# Nanobody design against a bacterial DUF433 domain-containing protein

Target sequence: MVTTGSGSELIVRKPRVQGGEPVIRGTRVPVRSIVIATQEYDGDLARVAHAFTIDEAAVRAALAYYERHTADIDRSIWEHEQAALS

Starting nanobody, numbered sequentially along the chain: QVQLQESGGGLVQAGGSLRLSCAASGSTFNIFAMGWYRQAPGKQRELVAHSARVRRPKYADSVKGRFTISRDNAKNTVYLQMNSLKPEDTAVYYCNATNFDSDGEEYDYWGQGTQVTVSS

Computed backbone of the complex, before any changes:
Amino acid sequence: MVTTGSGSELIVRKPRVQGGEPVIRGTRVPVRSIVIATQEYDGDLARVAHAFTIDEAAVRAALAYYERHTADIDRSIWEHEQAALS
Amino acid sequence: QVQLQESGGGLVQAGGSLRLSCAASGSTFNIFAMGWYRQAPGKQRELVAHSARVRRPKYADSVKGRFTISRDNAKNTVYLQMNSLKPEDTAVYYCNATNFDSDGEEYDYWGQGTQVTVSS
């Protein structure tokens, strides 16, 4: 996929990483976890970046990805919450 | 590492009340949620109540209106106020705390459990 802008290079899917979920490039940190952490830390992106040992730019890229794929990420969050409860 | 210590369990008559407490200690910086689960003999562990830092608390249907979760983030302590107790609430109650691991997955810590017994 051809993209413009730096944020698109930072979010990737790989078959063997997190079951193919979108992750921060070079890590196993999924976009879903960034979304949850951002909500729980009241939008403190520096705190989120610290929690996962990633740059704030990567946090922002994940949030931009979420804006474009909200329903898919929300479903992933819900599915993981249900699995943790069983 | 996080250690969780429950307290407040015991024997109570049906219709009575108990307040459970759970204090987290250790590396508590990344805890974003705390909650209570319960397990009766021969049954699977089930969610009772779950409280994140900012998101609305969630409750099992069987306890809605009777149980209230609250949280003191300064003390890393979660409480469960249990009112209108029924014999069906008899179980071991486990405290839970959730943080993220290095892969961004949720990782749970569990307490040892506290027995709640509701007699008729």
């Amino acid at each position: 996929m051809v993209t413009t802008g730096s944020g698109s290079e930072l979010i990737v899917r790989k078959p063997r990483v997190q079951g193919g979920e979108p992750v921060i490039r070079g890590t196993r940190v999924p976009v879903r976890s960034i979304v949850i952490a951002t909500q729980e830390y009241d939008g403190d992106l520096a705190r989120v970046a610290h929690a996962f040992t990633i740059d704030e730019a990567a946090v922002r890229a994940a949030l931009a990805y979420y804006e474009r794929h909200t329903a898919d990420i929300d479903r992933s969050i819900w599915e993981h919450e249900q699995a943790a409860l069983s | 590492q996080v250690q969780l210590q429950e307290s407040g369990g015991g024997l109570v008559q049906a219709g009575g009340s108990l307040r459970l407490s759970c204090a987290a200690s250790g590396s508590t910086f990344n805890i974003f949620a705390m909650g209570w689960y319960r397990q009766a003999p021969g049954k699977q562990r089930e969610l009772v109540a779950h409280s994140a830092r900012v998101r609305r608390p969630k409750y099992a249907d069987s306890v809605k209106g009777r149980f209230t979760i609250s949280r003191d983030n300064a003390k890393n302590t979660v409480y469960l106020q249990m009112n209108s107790l029924k014999p069906e609430d008899t179980a071991v109650y486990y405290c839970n705390a959730t943080n993220f691991d290095s892969d961004g997955e949720e990782y749970d810590y569990w307490g040892q459990g506290t027995q709640v017994t509701v007699s008729s």

All structures and binding effects here come from computation, not measurement.

## Step 1: Across the CDRs

With Phe29Tyr, Arg55Lys, Phe100Tyr and Asp103Pro in the binder, predicted association with the target deteriorates. In the starting design, Phe29 lies against target Arg47 and His50, and Phe100 against target Ser33, Ile36, Ala37 and Phe52. Arg55 forms salt bridges with target Glu40 and Glu81, and Asp103 with target Arg28. The variant cannot be placed reliably, and no single mutation can be blamed. The starting design remains the current lead.

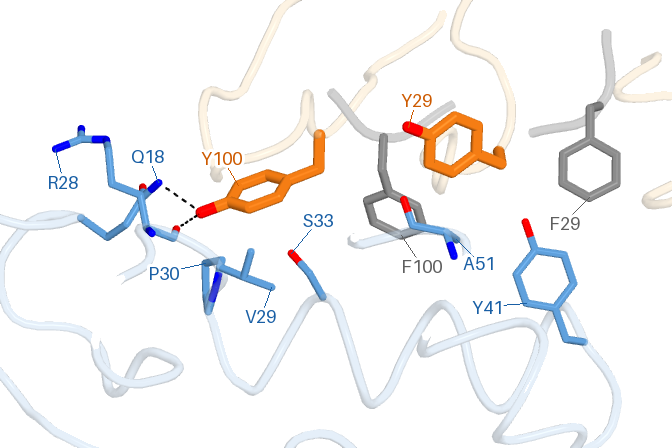
Phe100Tyr and Phe29Tyr with target residues including Ser33, Tyr41 and Ala51; old side chains are gray, new ones orange and target residues blue. In every panel, a dashed line is a polar contact in that particular model; only those that persist from model to model count as bonds in the text.

## Step 2: Across the CDRs

Phe29Pro, Ala52Thr, Val54Thr and Gly104Thr reduce modelled target engagement and are dropped. In the current lead, the backbones of binder Phe29, Val54 and Gly104 hydrogen-bond to target Arg47, Glu40 and Ser33, respectively. Proline and branched threonine could distort these loops, but the variant's pose is too uncertain to tell.

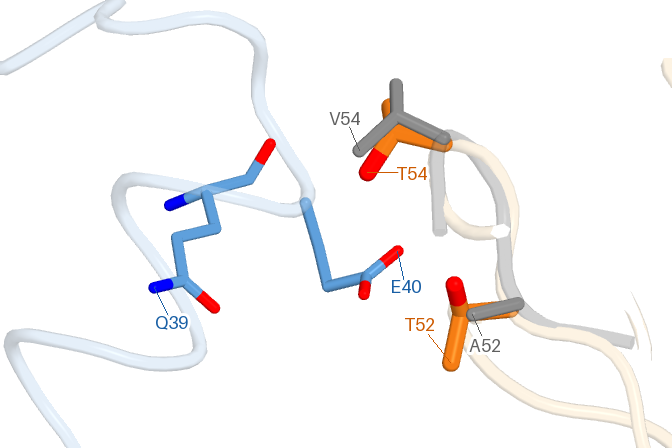
Val54Thr and Ala52Thr near target Gln39 and Glu40, overlaid on the earlier pose.

## Step 3: Across the CDRs

According to the model, Phe29Trp, Ala33Arg, Lys58Leu and Ser102Glu increase binding, and all are carried forward. Binder Leu58 trades a salt bridge with target Glu81 for nonpolar contact with Glu81 and Leu85. Trp29 keeps only its packing against target Arg47 here, Glu102 skims the surface, and Arg33 finds no consistent partner. Binder Arg53 and Glu105 gain salt bridges while Arg55 and Asp103 lose some, so the credit cannot be divided.

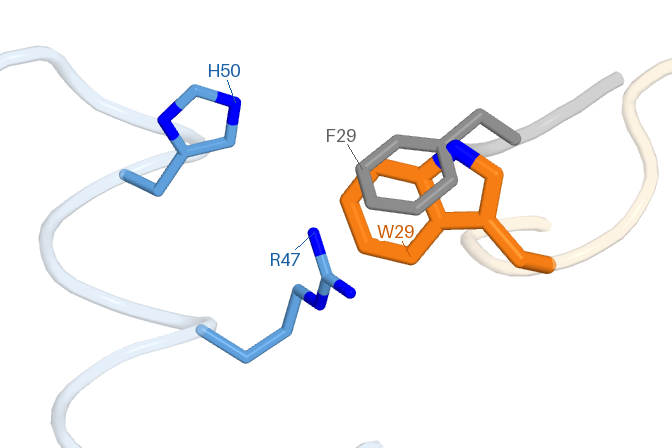
Phe29Trp beside target Arg47 and His50.

## Step 4: CDR3

With Asp103Ser, predicted association weakens, so aspartate stays. Binder Asp103 rests against target Arg28 and hydrogen-bonds through its backbone to target Gln18; serine only grazes both. Losing a negative charge beside an arginine may contribute.

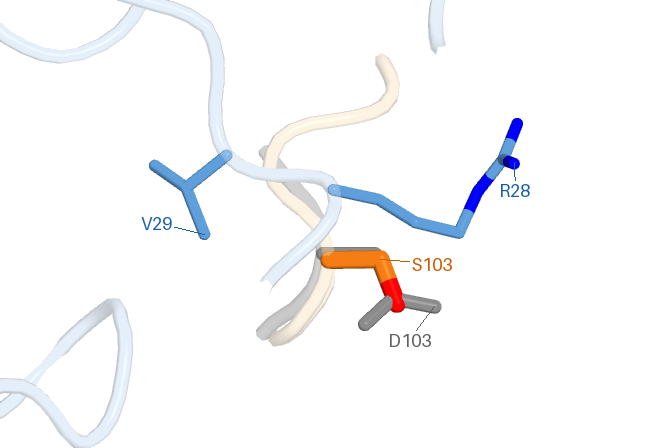
Asp103Ser near target Arg28 and Val29.

## Step 5: CDR2 and CDR3

Val54Tyr, Leu58Val, Phe100Gly and Glu102Tyr sharply reduce computed engagement and are discarded. No dependable pose emerges. Glycine removes the binder ring that covers target Ile36, Ala37 and Phe52, a plausible cost that these combined mutations cannot isolate.

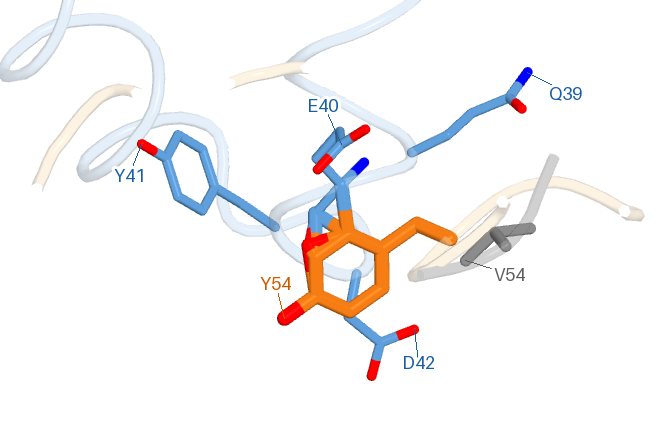
Val54Tyr beside target Gln39, Glu40, Tyr41 and Asp42.

## Step 6: CDR2

In the model, Val54Pro decreases binding and is not kept. Binder Val54 touches target Glu40 and makes a backbone hydrogen bond to it, whereas proline sits against target Gln39 and Ile77. Proline's missing amide hydrogen may explain the lost bond. New salt bridges from binder Arg53 and Arg71 to target Glu40 apparently do not compensate.

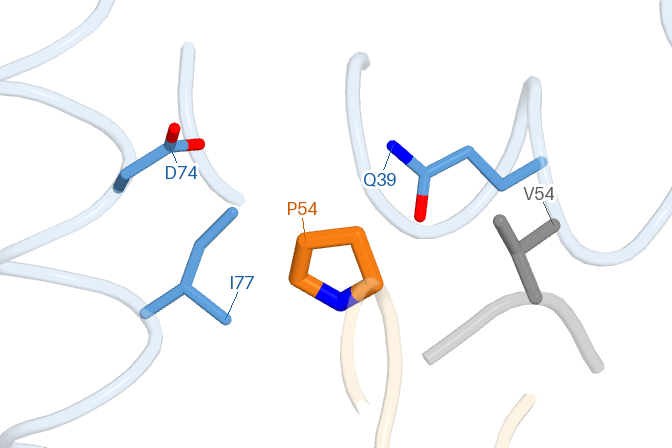
Val54Pro with target Gln39, Asp74 and Ile77, the old binder overlaid on the new pose.

## Step 7: CDR3

With Glu106Asp, predicted association improves, and the variant becomes the current lead. Binder Glu106 has no lasting partner, but aspartate hydrogen-bonds to target His80. The shorter side chain probably positions the same carboxylate better.

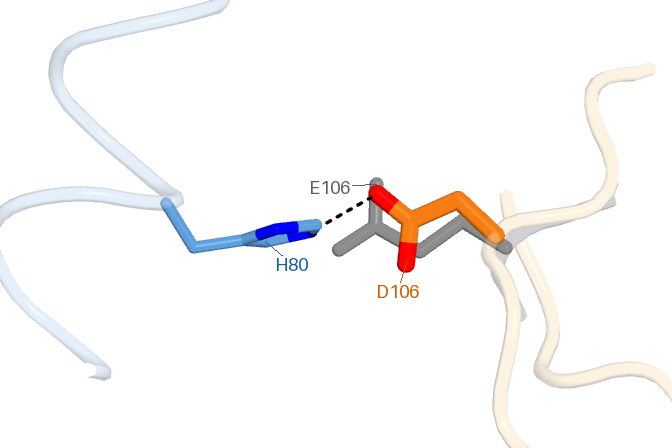
Glu106Asp beside target His80.

## Step 8: CDR3

Asp101Thr leaves modelled engagement comparable to the current lead, which is retained. Both binder side chains only brush target Ala51 and Phe52, suggesting that the negative charge is dispensable here.

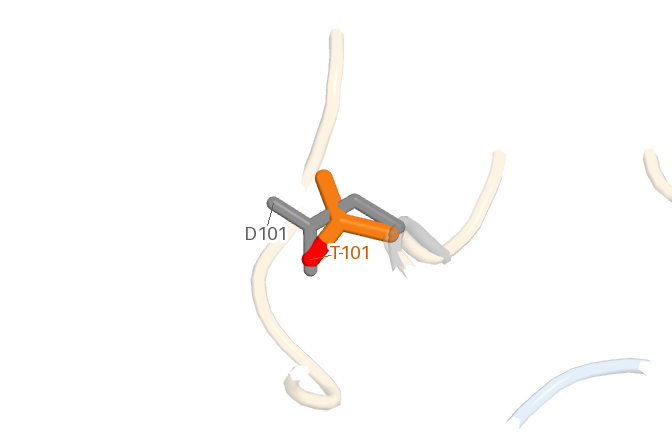
Asp101Thr, with no target residue close enough to draw.

## Step 9: CDR3

According to the model, Asp106Thr greatly decreases binding, so aspartate stays. Threonine loses the hydrogen bond to target His80. Binder Glu105 also loses its salt bridge with target Arg28, and framework Leu47 its contact with target Ala84. Together with step 7, this suggests that both charge and length matter.

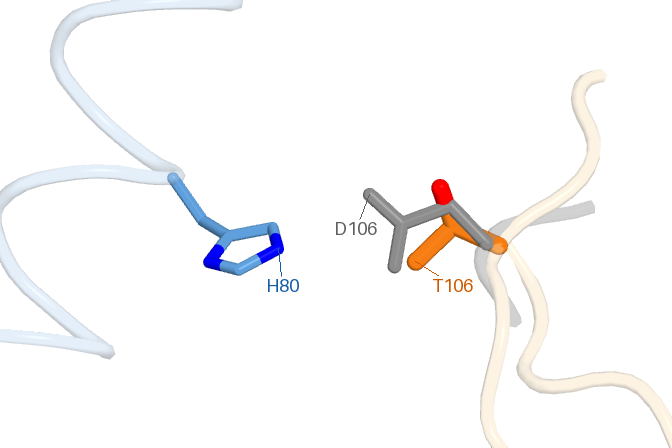
Asp106Thr near target His80.

## Step 10: CDR2

With Ala52Phe, predicted association strengthens, and the mutation joins the current lead. Both binder residues lie against target Glu40, and binder Arg55 now packs there too. The larger ring may cover the glutamate's aliphatic stem more fully.

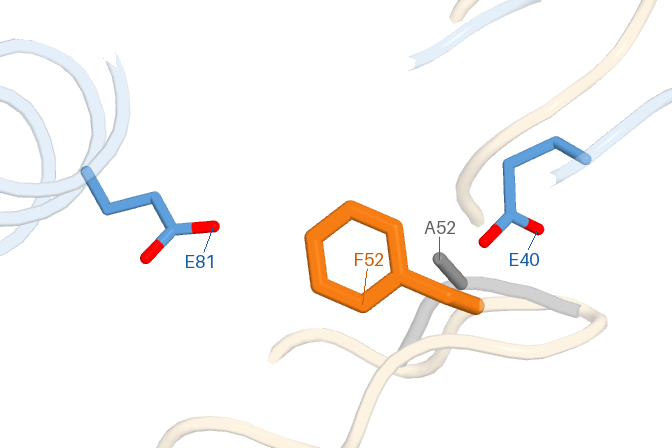
Ala52Phe with target Glu40 and Glu81.

## Step 11: Across the CDRs

Trp29Phe, Val54Ala, Glu102Arg and Gly104Ser reduce computed engagement substantially and are dropped. Binder Trp29, by now bonded through its backbone to target Arg47, loses that bond as phenylalanine. Ser104 loses glycine's bond to target Ser33, and binder Asn30 and Arg53 also lose hydrogen bonds. Ala54 preserves its contacts, while Arg102 brings positive charge near target Arg28. The weaker backbone network may explain the decline, though no mutation is isolated.

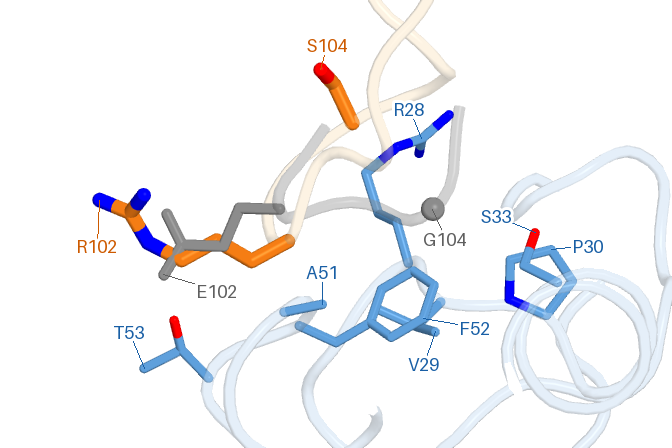
Glu102Arg and Gly104Ser among target residues including Arg28, Ser33 and Thr53.

## Step 12: CDR3

In the model, Asp101Leu decreases binding and is not adopted. Leucine remains marginal to target Ala51 and Phe52, while binder Asp103 loses its packing against target Arg28. The cost may therefore be indirect, through loop shape.

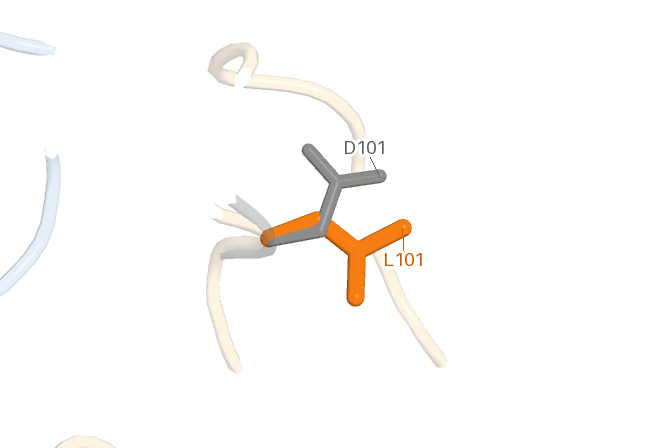
Asp101Leu, with no target residue near enough to show.

## Step 13: CDR2 and CDR3

With Arg53Lys, Tyr59Phe, Asp101Thr and Asp103Ser, predicted association improves, and all enter the current lead. Binder Lys53 keeps the salt bridge to target Asp42 and its own backbone bond to target Glu40. Phe59 and Thr101 stay peripheral. Ser103 gives up target Arg28 but, unlike in step 4, keeps the bond to target Gln18. Binder Asp106 gains packing against target His80, yet other contacts disappear, leaving the improvement largely unexplained. Alone, on earlier leads, Asp101Thr is neutral and Asp103Ser unfavorable, so context may matter.

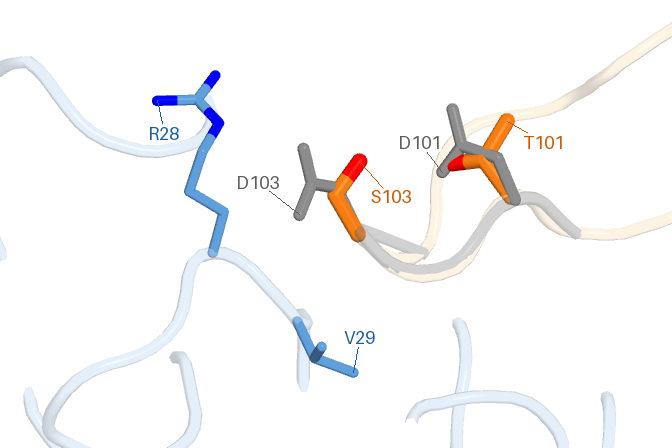
Asp103Ser and Asp101Thr, with target Arg28 and Val29.

## Step 14: CDR3

Thr101Met markedly reduces modelled engagement, so threonine stays. Methionine adds no substantial contact of its own, while binder Ser103 loses its bond to target Gln18 and binder Asp106 loses its hold on target His80. As with leucine, a nonpolar side chain seems to disturb the loop.

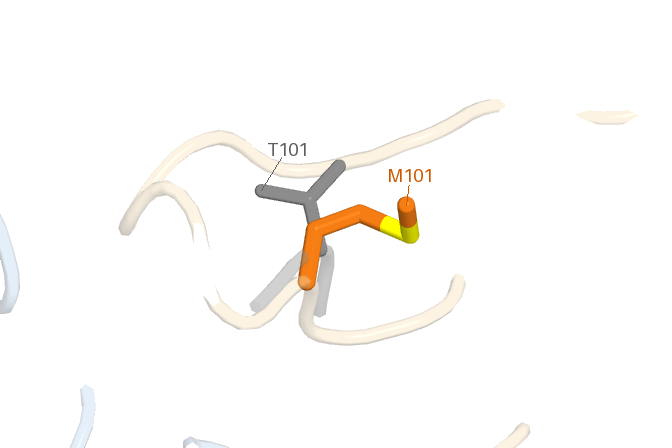
Thr101Met, with no target residue within drawing range.

## Step 15: CDR1 and CDR3

According to the model, Ile31Thr, Glu102Lys, Ser103Arg and Gly104Ala strongly decrease binding, and none is kept. In the current lead, binder Glu102 hydrogen-bonds to target Thr53, and binder residues 103 and 104 make backbone bonds to target Gln18 and Ser33. Added positive charge near target Arg28 could be unfavorable, but without a trustworthy pose this is conjecture.

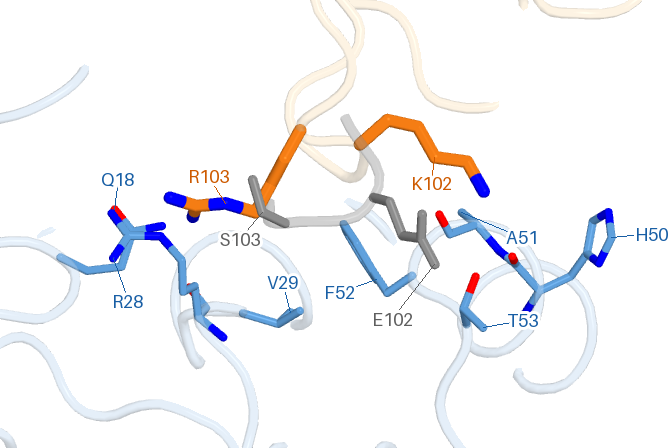
Glu102Lys and Ser103Arg near target Gln18, Arg28 and Thr53, overlaid on the earlier pose.

## Step 16: CDR3

With Thr101Val, predicted association deteriorates steeply, and threonine again stays. Valine swaps a hydroxyl for a methyl and still only grazes target Ala51 and Phe52. Binder Ser103 and Gly104 lose their backbone bonds, and Lys53 its salt bridge. Because valine matches threonine in size, polarity rather than bulk probably accounts for the pattern at this position.

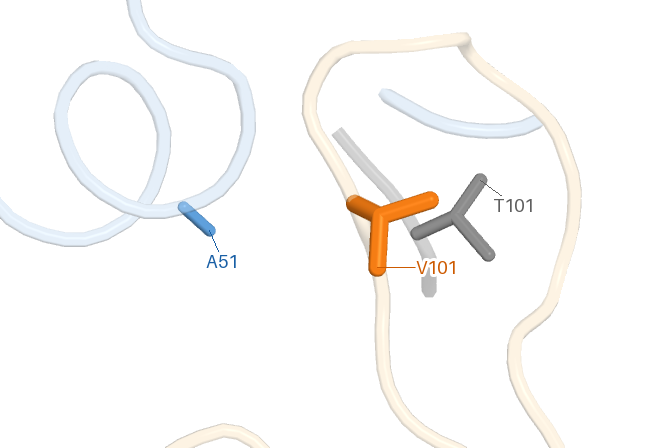
Thr101Val near target Ala51.

## Step 17: CDR2 and CDR3

Arg55Ile, Ser103Trp, Gly104Ser and Glu105His greatly reduce computed engagement and are discarded. They remove the binder side chains that pair with target Gln39 and Glu81 (Arg55) and with target Arg28 (Glu105). The variant's placement is unreliable, so individual effects remain unknown.

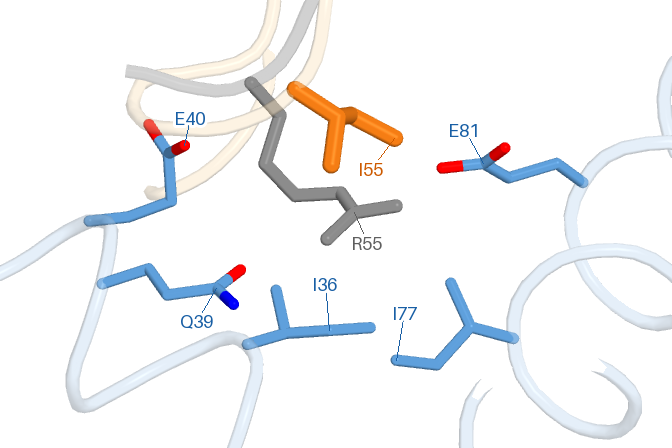
Arg55Ile near target Gln39, Glu40 and Glu81, overlaid on the earlier pose.

## What the predictions favor

The best design comes from step 13, with a confidently modelled interface and far better predicted binding than the start.

Final sequence: QVQLQESGGGLVQAGGSLRLSCAASGSTWNIFRMGWYRQAPGKQRELVAHSFKVRRPLFADSVKGRFTISRDNAKNTVYLQMNSLKPEDTAVYYCNATNFTESGEDYDYWGQGTQVTVSS

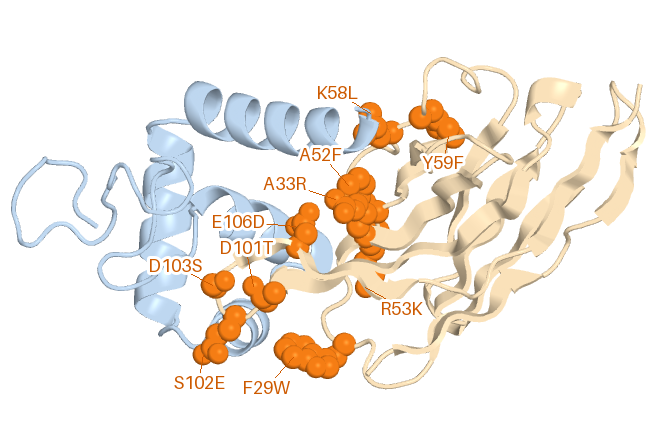
The final complex, with the target pale blue, the binder pale orange and side chains that differ from the start as orange spheres.

The predictions favor aromatic binder side chains against the target's helices: Trp29 at Arg47 and His50, Phe32 at Ile36 and Glu40, Phe52 at Glu40, and Phe100 at Ile36, Ala37 and the target's own Phe52. Binder Leu47 and Leu58 cover target Leu85. Of these, only binder Phe52 is supported by a single mutation.

Charge is complementary: binder Lys53 and Arg55 meet target Asp42 and Glu81, while binder Glu102, Glu105 and Asp106 meet target Thr53, Arg28 and His80. Aspartate outperforms both glutamate and threonine at 106. Backbone bonds tie binder residues 53–55 to target Glu40, and 103–104 to target Gln18 and Ser33.

In the binder, the predictions favor a small polar residue at 101, despite its slight contact, and argue against nonpolar residues there and proline at 54. Replacing Gly104 or putting positive charge at 102–103 also looks risky, although those mutations appear only in combinations.